# Shaping a minibinder against Holliday junction resolvase

The target is Holliday junction resolvase.

Target sequence: MNEYEFPNELEVDVERPAKEFAKKRGWFVVKLMRCDIDSMPDDLFHRRGVTMYIEFKRPGEQPSKKQRSRHRELRAHGIPVHVCDNLDTAYDLLA

Starting binder sequence: MSRRHIERGEAALAEARRMIEEGYRRDDHALYKRGVELVYRVFEEQGFLQPHVRVNLESKMRHADRGIATKHALKYLQRLIEEAQEVLAERRAQ

Co-folded model of the target and the binder:
Amino acid sequence: MNEYEFPNELEVDVERPAKEFAKKRGWFVVKLMRCDIDSMPDDLFHRRGVTMYIEFKRPGEQPSKKQRSRHRELRAHGIPVHVCDNLDTAYDLLA
Amino acid sequence: MSRRHIERGEAALAEARRMIEEGYRRDDHALYKRGVELVYRVFEEQGFLQPHVRVNLESKMRHADRGIATKHALKYLQRLIEEAQEVLAERRAQ
Repeated sequence: MNEYEFPNELEVDVERPAKEFAKKRGWFVVKLMRCDIDSMPDDLFHRRGVTMYIEFKRPGEQPSKKQRSRHRELRAHGIPVHVCDNLDTAYDLLA
Repeated sequence: MSRRHIERGEAALAEARRMIEEGYRRDDHALYKRGVELVYRVFEEQGFLQPHVRVNLESKMRHADRGIATKHALKYLQRLIEEAQEVLAERRAQ
């Protein structure tokens, strides 16, 4: 057994690589910098008549109570909202 | 642990690093992925393939299949290779 412990990677940056990939796959990507309603997801994706929000999180991080309430409200109006804490999920959503 | 075995590991790590860095620079995900696969095989052969290392390398291979290679991933791979080179250098000096 090798007693040396090799470094572990924790993927902490999902948003930037996901948005770069989305642009490559033809998504129109918009960051909402200012909104008069709090806790809106701030990344919006449009492609061929499809619009969705993605709430990016660090691995294992959950949306806040306010964010979850806002997500329910958006979904109740027929708007897809996804919570994404890893690149594999992002890739599947944006492929 | 024979000198030849150590030398093969050292040569393979150097080659893997070249492939990963060139693949990243050229946006050539196939070359990048082959470099990551070579790291995986070397780590397996040298007894370095700890569970978290295996998970991390497999993640990088899956990302490469989807056209994703990030600077964060590159930095991790470089550090991983450098530390393996240091371990092999210590073994060679004994």

All structures and outcomes here are computed rather than measured, so each change in binding is a prediction about a modelled interface.

## The binder's third helix and its surroundings

Adding G to L at position 47 and R to W at position 66 to the starting binder should make binding weaker. In helix 3, R66 lies against target Y91 and forms a salt bridge with target D92, while loop residue G47 has no lasting contact. The variant cannot be placed reliably on the target. Tryptophan's bulk or the loss of glycine's flexibility could be responsible. The starting binder remains the working design, the one on which each variant is built and against which it is judged.

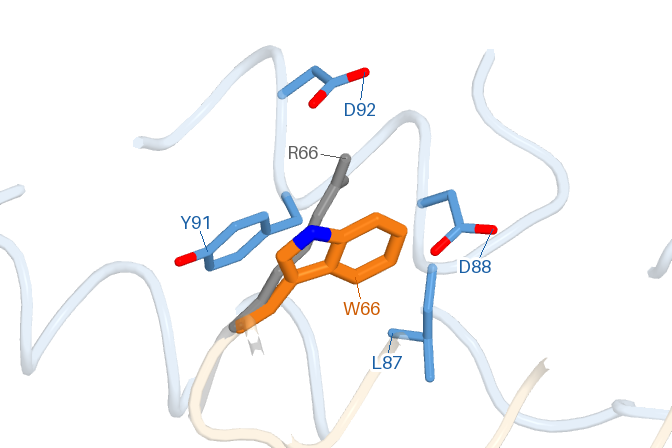
R to W at position 66, overlaid on the earlier pose, with the old side chain gray, the new one orange and target L87, D88, Y91 and D92 blue. These views use one predicted model apiece and draw its polar contacts as dashes; the text counts only contacts that most of the models share.

The predicted verdict on R to I at position 62 and A to Q at position 84 is reduced binding. R62 pairs with target D88, and A84 in helix 4 rests against target F6. No convincing complex emerges for the variant. Isoleucine cannot form the salt bridge, and glutamine may crowd the ring, so either could contribute.

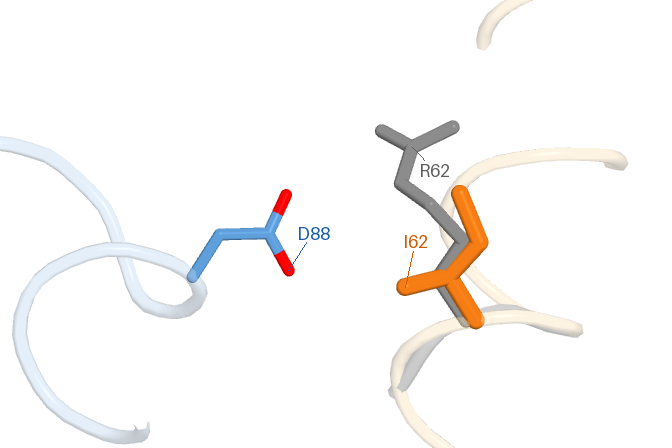
R to I at position 62, overlaid on the earlier pose beside target D88.

With N to F at position 56 and H to Q at position 63, expected affinity worsens. In helix 3, N56 hydrogen-bonds to target N8 and touches target E9, whereas H63 only grazes target L87 and D88. A phenylalanine side chain cannot supply that bond, but the variant's placement is too uncertain to establish a cause.

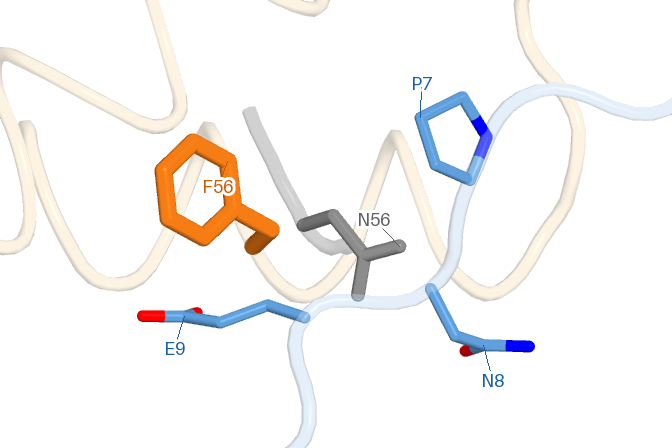
N to F at position 56, with target P7, N8 and E9.

## Along the target's N-terminal loop

Introducing N to Y at position 56 and E to A at position 83 should leave binding about the same. Y56 gives up the bond to target N8 and lies against target E9 and E11, so an aromatic ring can fit here. A83 loses glutamate's hydrogen bond to target Y4 but still meets target Y4, F6 and P7. Neither mutation is kept, since only a predicted improvement replaces the working design.

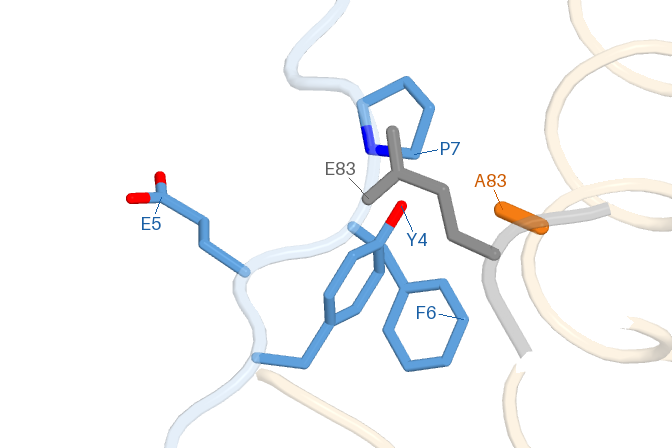
E to A at position 83, with target Y4, E5, F6 and P7.

For Y to M at position 76 and A to G at position 84, the computed verdict is essentially unchanged binding. Y76 in helix 4 bonds to the backbone of target P7 and covers target P7 through E9; methionine touches target L10 instead. G84 scarcely reaches target F6, but binder V53 now meets that ring. The new nonpolar contacts may offset the losses.

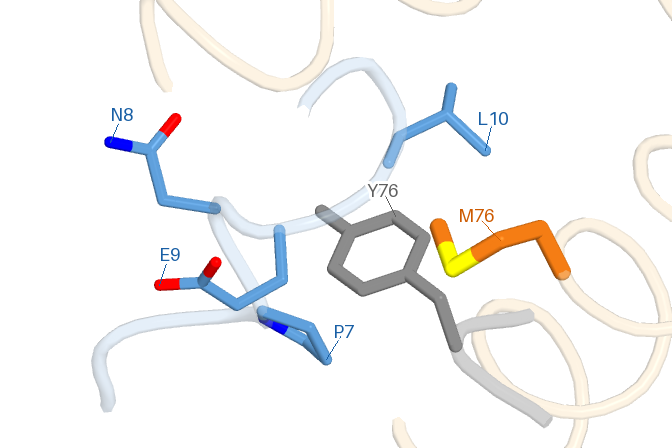
Y to M at position 76, with target P7, N8, E9 and L10.

The next variant carries H to Y at position 72 and Y to H at position 76, and predicted affinity holds roughly steady. Position 72, in helix 4, trades a hydrogen bond with target E9 for packing against target P17. H76 preserves the bond to the backbone of target P7, consistent with histidine's ability, like tyrosine's, to act as a donor.

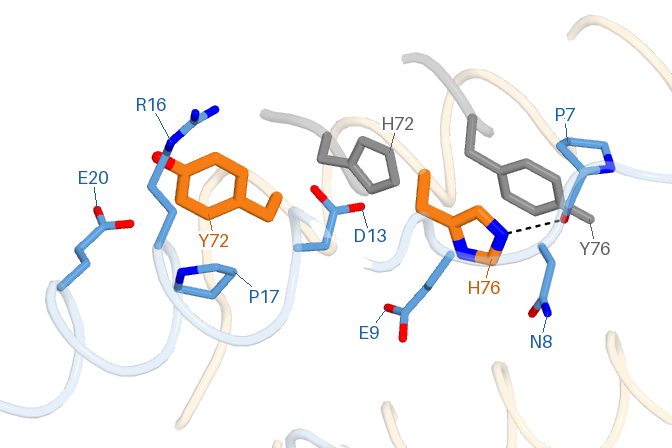
Y to H at position 76 and H to Y at position 72, with target P7, N8, E9, D13, R16, P17 and E20.

Adding F to R at position 43 and Y to R at position 76 is expected to weaken binding. F43 reaches from helix 2 to target F6, and Y76 lies along target P7 through E9. The variant has no dependable bound arrangement. Placing charges beside the target's nonpolar rings is a plausible cost, although the two mutations cannot be separated.

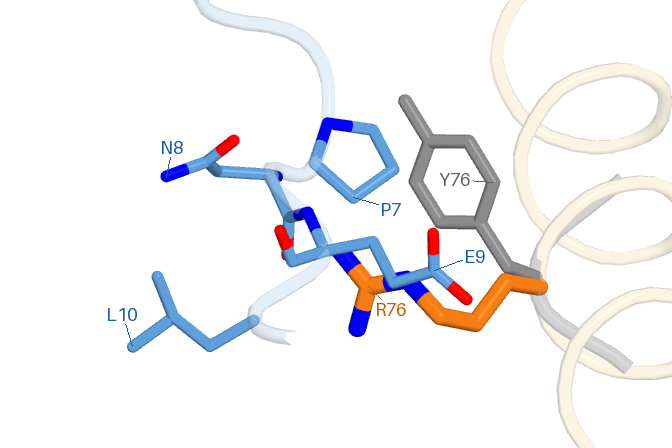
Y to R at position 76, overlaid on the earlier pose beside target P7, N8, E9 and L10.

The modelled verdict on F to I at position 48 and V to A at position 53 is little change in binding. Loop residue I48 retains the contact with target F6 and also reaches target Y4, while A53 loses valine's light touch on target F6 and P7. A branched hydrophobic side chain apparently can stand in for the ring at position 48.

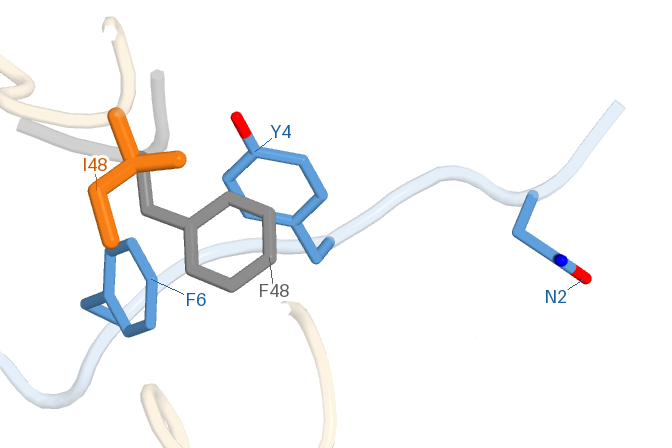
F to I at position 48, with target N2, Y4 and F6.

With F to M at position 48 and E to K at position 83, computed affinity is about the same. Methionine takes over the packing against target F6. K83 stays against target F6 and P7 but leaves target Y4, which bonds to binder R91 instead. The tolerated charge reversal suggests that position 83 does not need an acid.

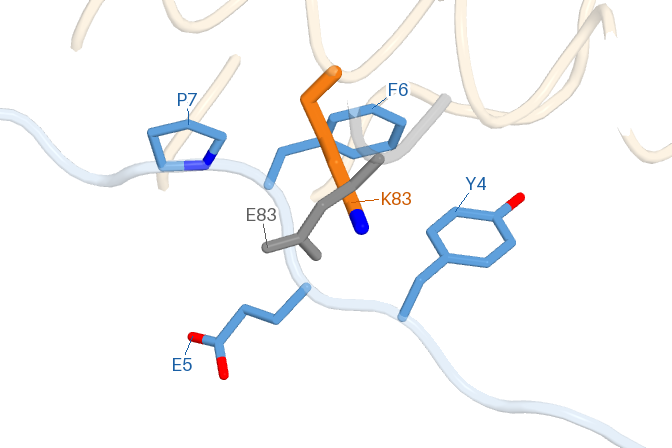
E to K at position 83, with target Y4, E5, F6 and P7.

Introducing G to N at position 47 and E to L at position 83 should make little difference to predicted binding. N47 reaches target M1, where glycine has no regular partner. L83 rests against target Y4 and F6, and binder E90 takes over the hydrogen bond to that tyrosine, which may compensate for the missing glutamate.

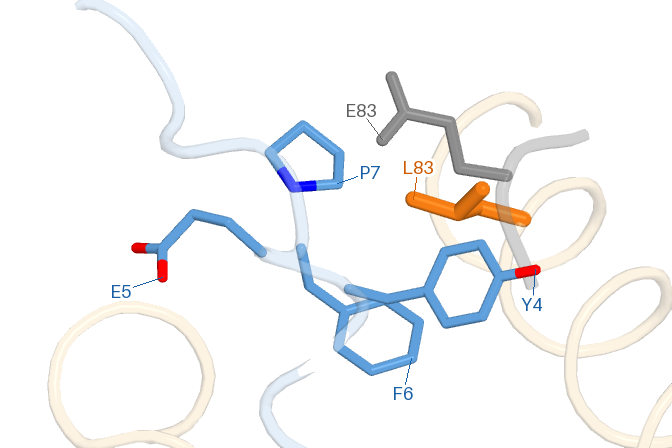
E to L at position 83, with target Y4, E5, F6 and P7.

For F to Y at position 43 and Q to M at position 50, the prediction is reduced binding. F43 touches target F6, while loop residue Q50 hydrogen-bonds to the target backbone at Y4 and F6. How the variant would sit is unresolved. Methionine lacks the amide for those bonds, and tyrosine may push a hydroxyl into nonpolar surroundings.

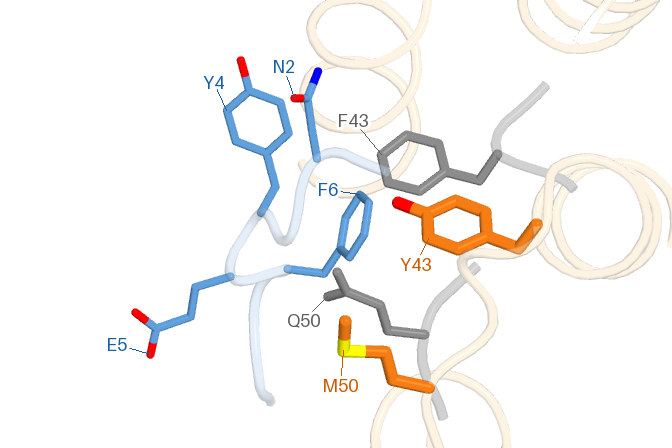
Q to M at position 50 and F to Y at position 43, with target N2, Y4, E5 and F6.

## Across the target's helices and adjoining loop

With R to F at position 66 and H to E at position 72, expected affinity is broadly maintained. F66 stays against target Y91 but gives up the salt bridge to target D92. Position 72 exchanges its bond with target E9 for a salt bridge to target R16. The original ion pair thus seems dispensable, at least in this combination.

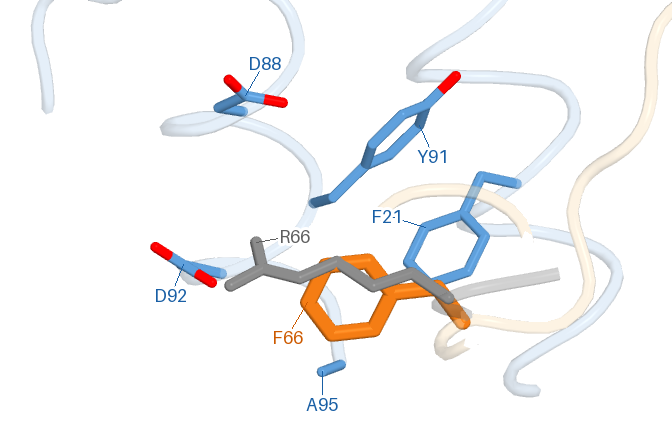
R to F at position 66, with target F21, D88, Y91, D92 and A95.

Adding K to R at position 71 and E to A at position 83 is predicted to make binding tighter. K71 in helix 4 has no persistent partner, whereas R71 bonds through its own backbone to target E20, which binder T70 now touches too. A83 loses the bond to target Y4 but keeps its packing against target Y4, F6 and P7. Because the same alanine brings no gain alongside Y56, the region around position 71 may matter, though no variant isolates it. Both mutations enter the working design.

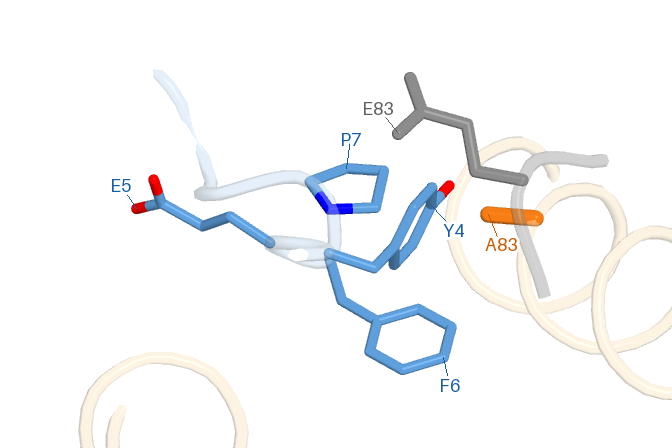
E to A at position 83, with target Y4, E5, F6 and P7.

The computed verdict on F to G at position 48 and H to K at position 72 is reduced binding. In the working design, F48 meets target F6, and H72 lies against target E9 and P17. The variant yields no trustworthy complex. Glycine removes the hydrophobic side chain that isoleucine and methionine both provide, a likely cost, although the lysine may also contribute.

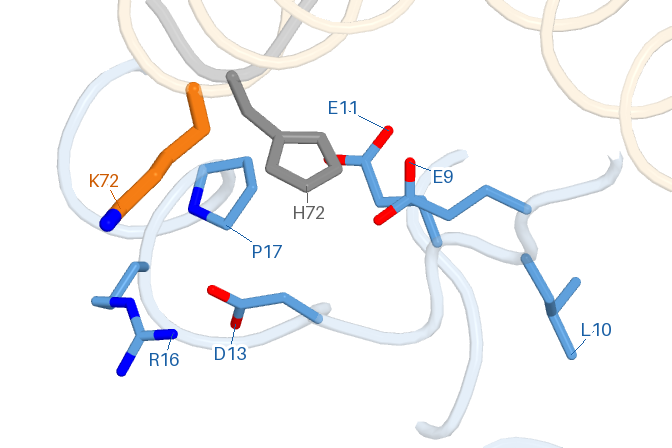
H to K at position 72, with target E9, L10, E11, D13, R16 and P17.

With N to Q at position 56 and A to P at position 69, predicted affinity improves greatly. Glutamine, one methylene longer than asparagine, keeps the bond to target N8 and adds a bond to the backbone of target E9. A69 brushes target E20 and K24, while P69 has no stable contact, but its neighbour I68 now meets target E20.

Binder V53 and H63 also settle against target F6 and L87, respectively, although the salt bridge from K60 to target E9 and the contacts of T70 and R71 with target E20 disappear. Longer reach at position 56 and a loop stiffened by proline could each help. Both mutations are carried forward.

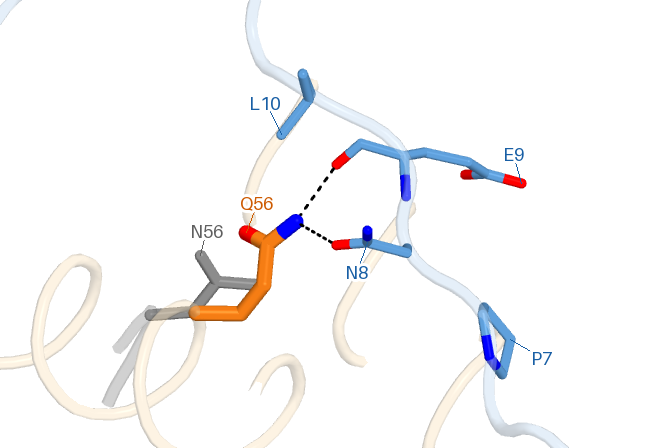
N to Q at position 56, with target P7, N8, E9 and L10.

Introducing R to E at position 8 and H to Y at position 29 into the binder is expected to make binding much weaker. Position 8, in helix 1, has no sustained target contact before or after, and position 29, in helix 2, loses only a glancing touch on target K24. These local contacts do not explain the drop. Elsewhere, binder I68 loses its packing and backbone hydrogen bond with target Y91, suggesting an indirect effect. The working design is unchanged.

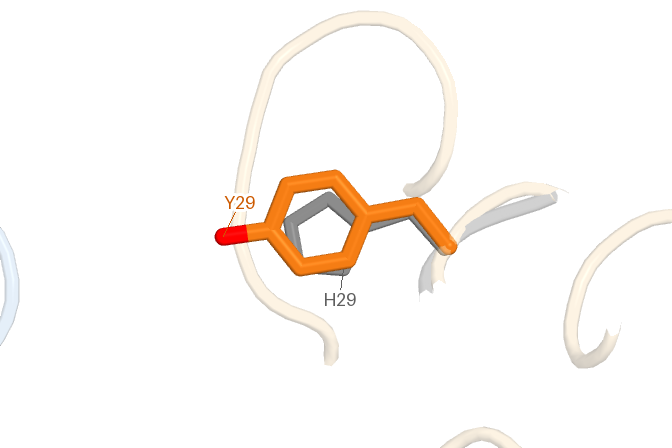
H to Y at position 29, with the earlier binder overlaid on the new pose and no target residue near enough to draw.

For G to L at position 67 and A to S at position 83, the predicted verdict is sharply reduced binding. L67 packs against target F21 and Y91, which glycine only skims, and S83 adds a hydrogen bond to target Y4 while retaining alanine's packing. However, binder D27 loses its salt bridge to target K24, and I68 loses its contact with target E20 and its backbone bond to target Y91. Replacing glycine may distort this loop, though a cost from serine cannot be excluded. Neither mutation is kept.

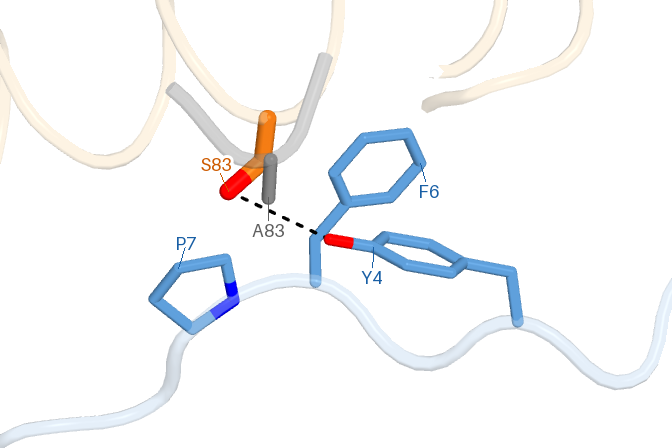
A to S at position 83, with target Y4, F6 and P7.

## The interface as a whole

The best design combines N to Q at position 56, A to P at position 69, K to R at position 71 and E to A at position 83. Its interface is modelled with confidence, and its predicted binding is far better than that of the starting binder.

Final sequence: MSRRHIERGEAALAEARRMIEEGYRRDDHALYKRGVELVYRVFEEQGFLQPHVRVQLESKMRHADRGIPTRHALKYLQRLIEAAQEVLAERRAQ

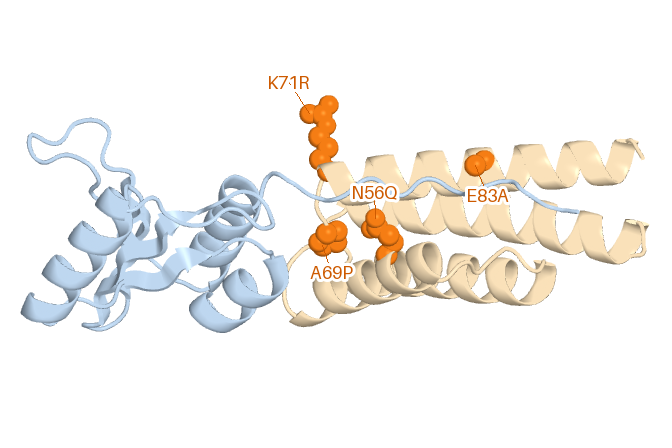
The final complex, with the target pale blue, the binder pale orange and side chains that differ from the start as orange spheres.

The predictions favor a hydrophobic cradle for target F6, built from binder F43, F48, V53, L80, A83 and V87. Position 48 also accepts isoleucine or methionine, and alanine suffices at position 83. Along the same target loop, they favor hydrogen-bonding side chains at Q50, H52, Q56, H72 and Y76, all of which engage the target's backbone, although positions 72 and 76 tolerate some alternatives. Binder T70 bonds to target E11, and R79 pairs with target E9.

Against the target's helices, the favored design sets nonpolar I68 on target P17, E20, F21 and Y91, flanked in its loop by glycine and proline. Complementary charges join binder D27, R62 and R66 to target K24, D88 and D92, respectively.

Because the mutations come in pairs, the cautions are inferences. The predictions argue against adding polarity at position 43, stripping the side chain from position 48, removing the amide at position 50 or the charge at position 62, and enlarging position 84. They particularly favor preserving the backbone bond from binder I68 to target Y91, which is missing in both of the steepest predicted declines, even as other contacts appear.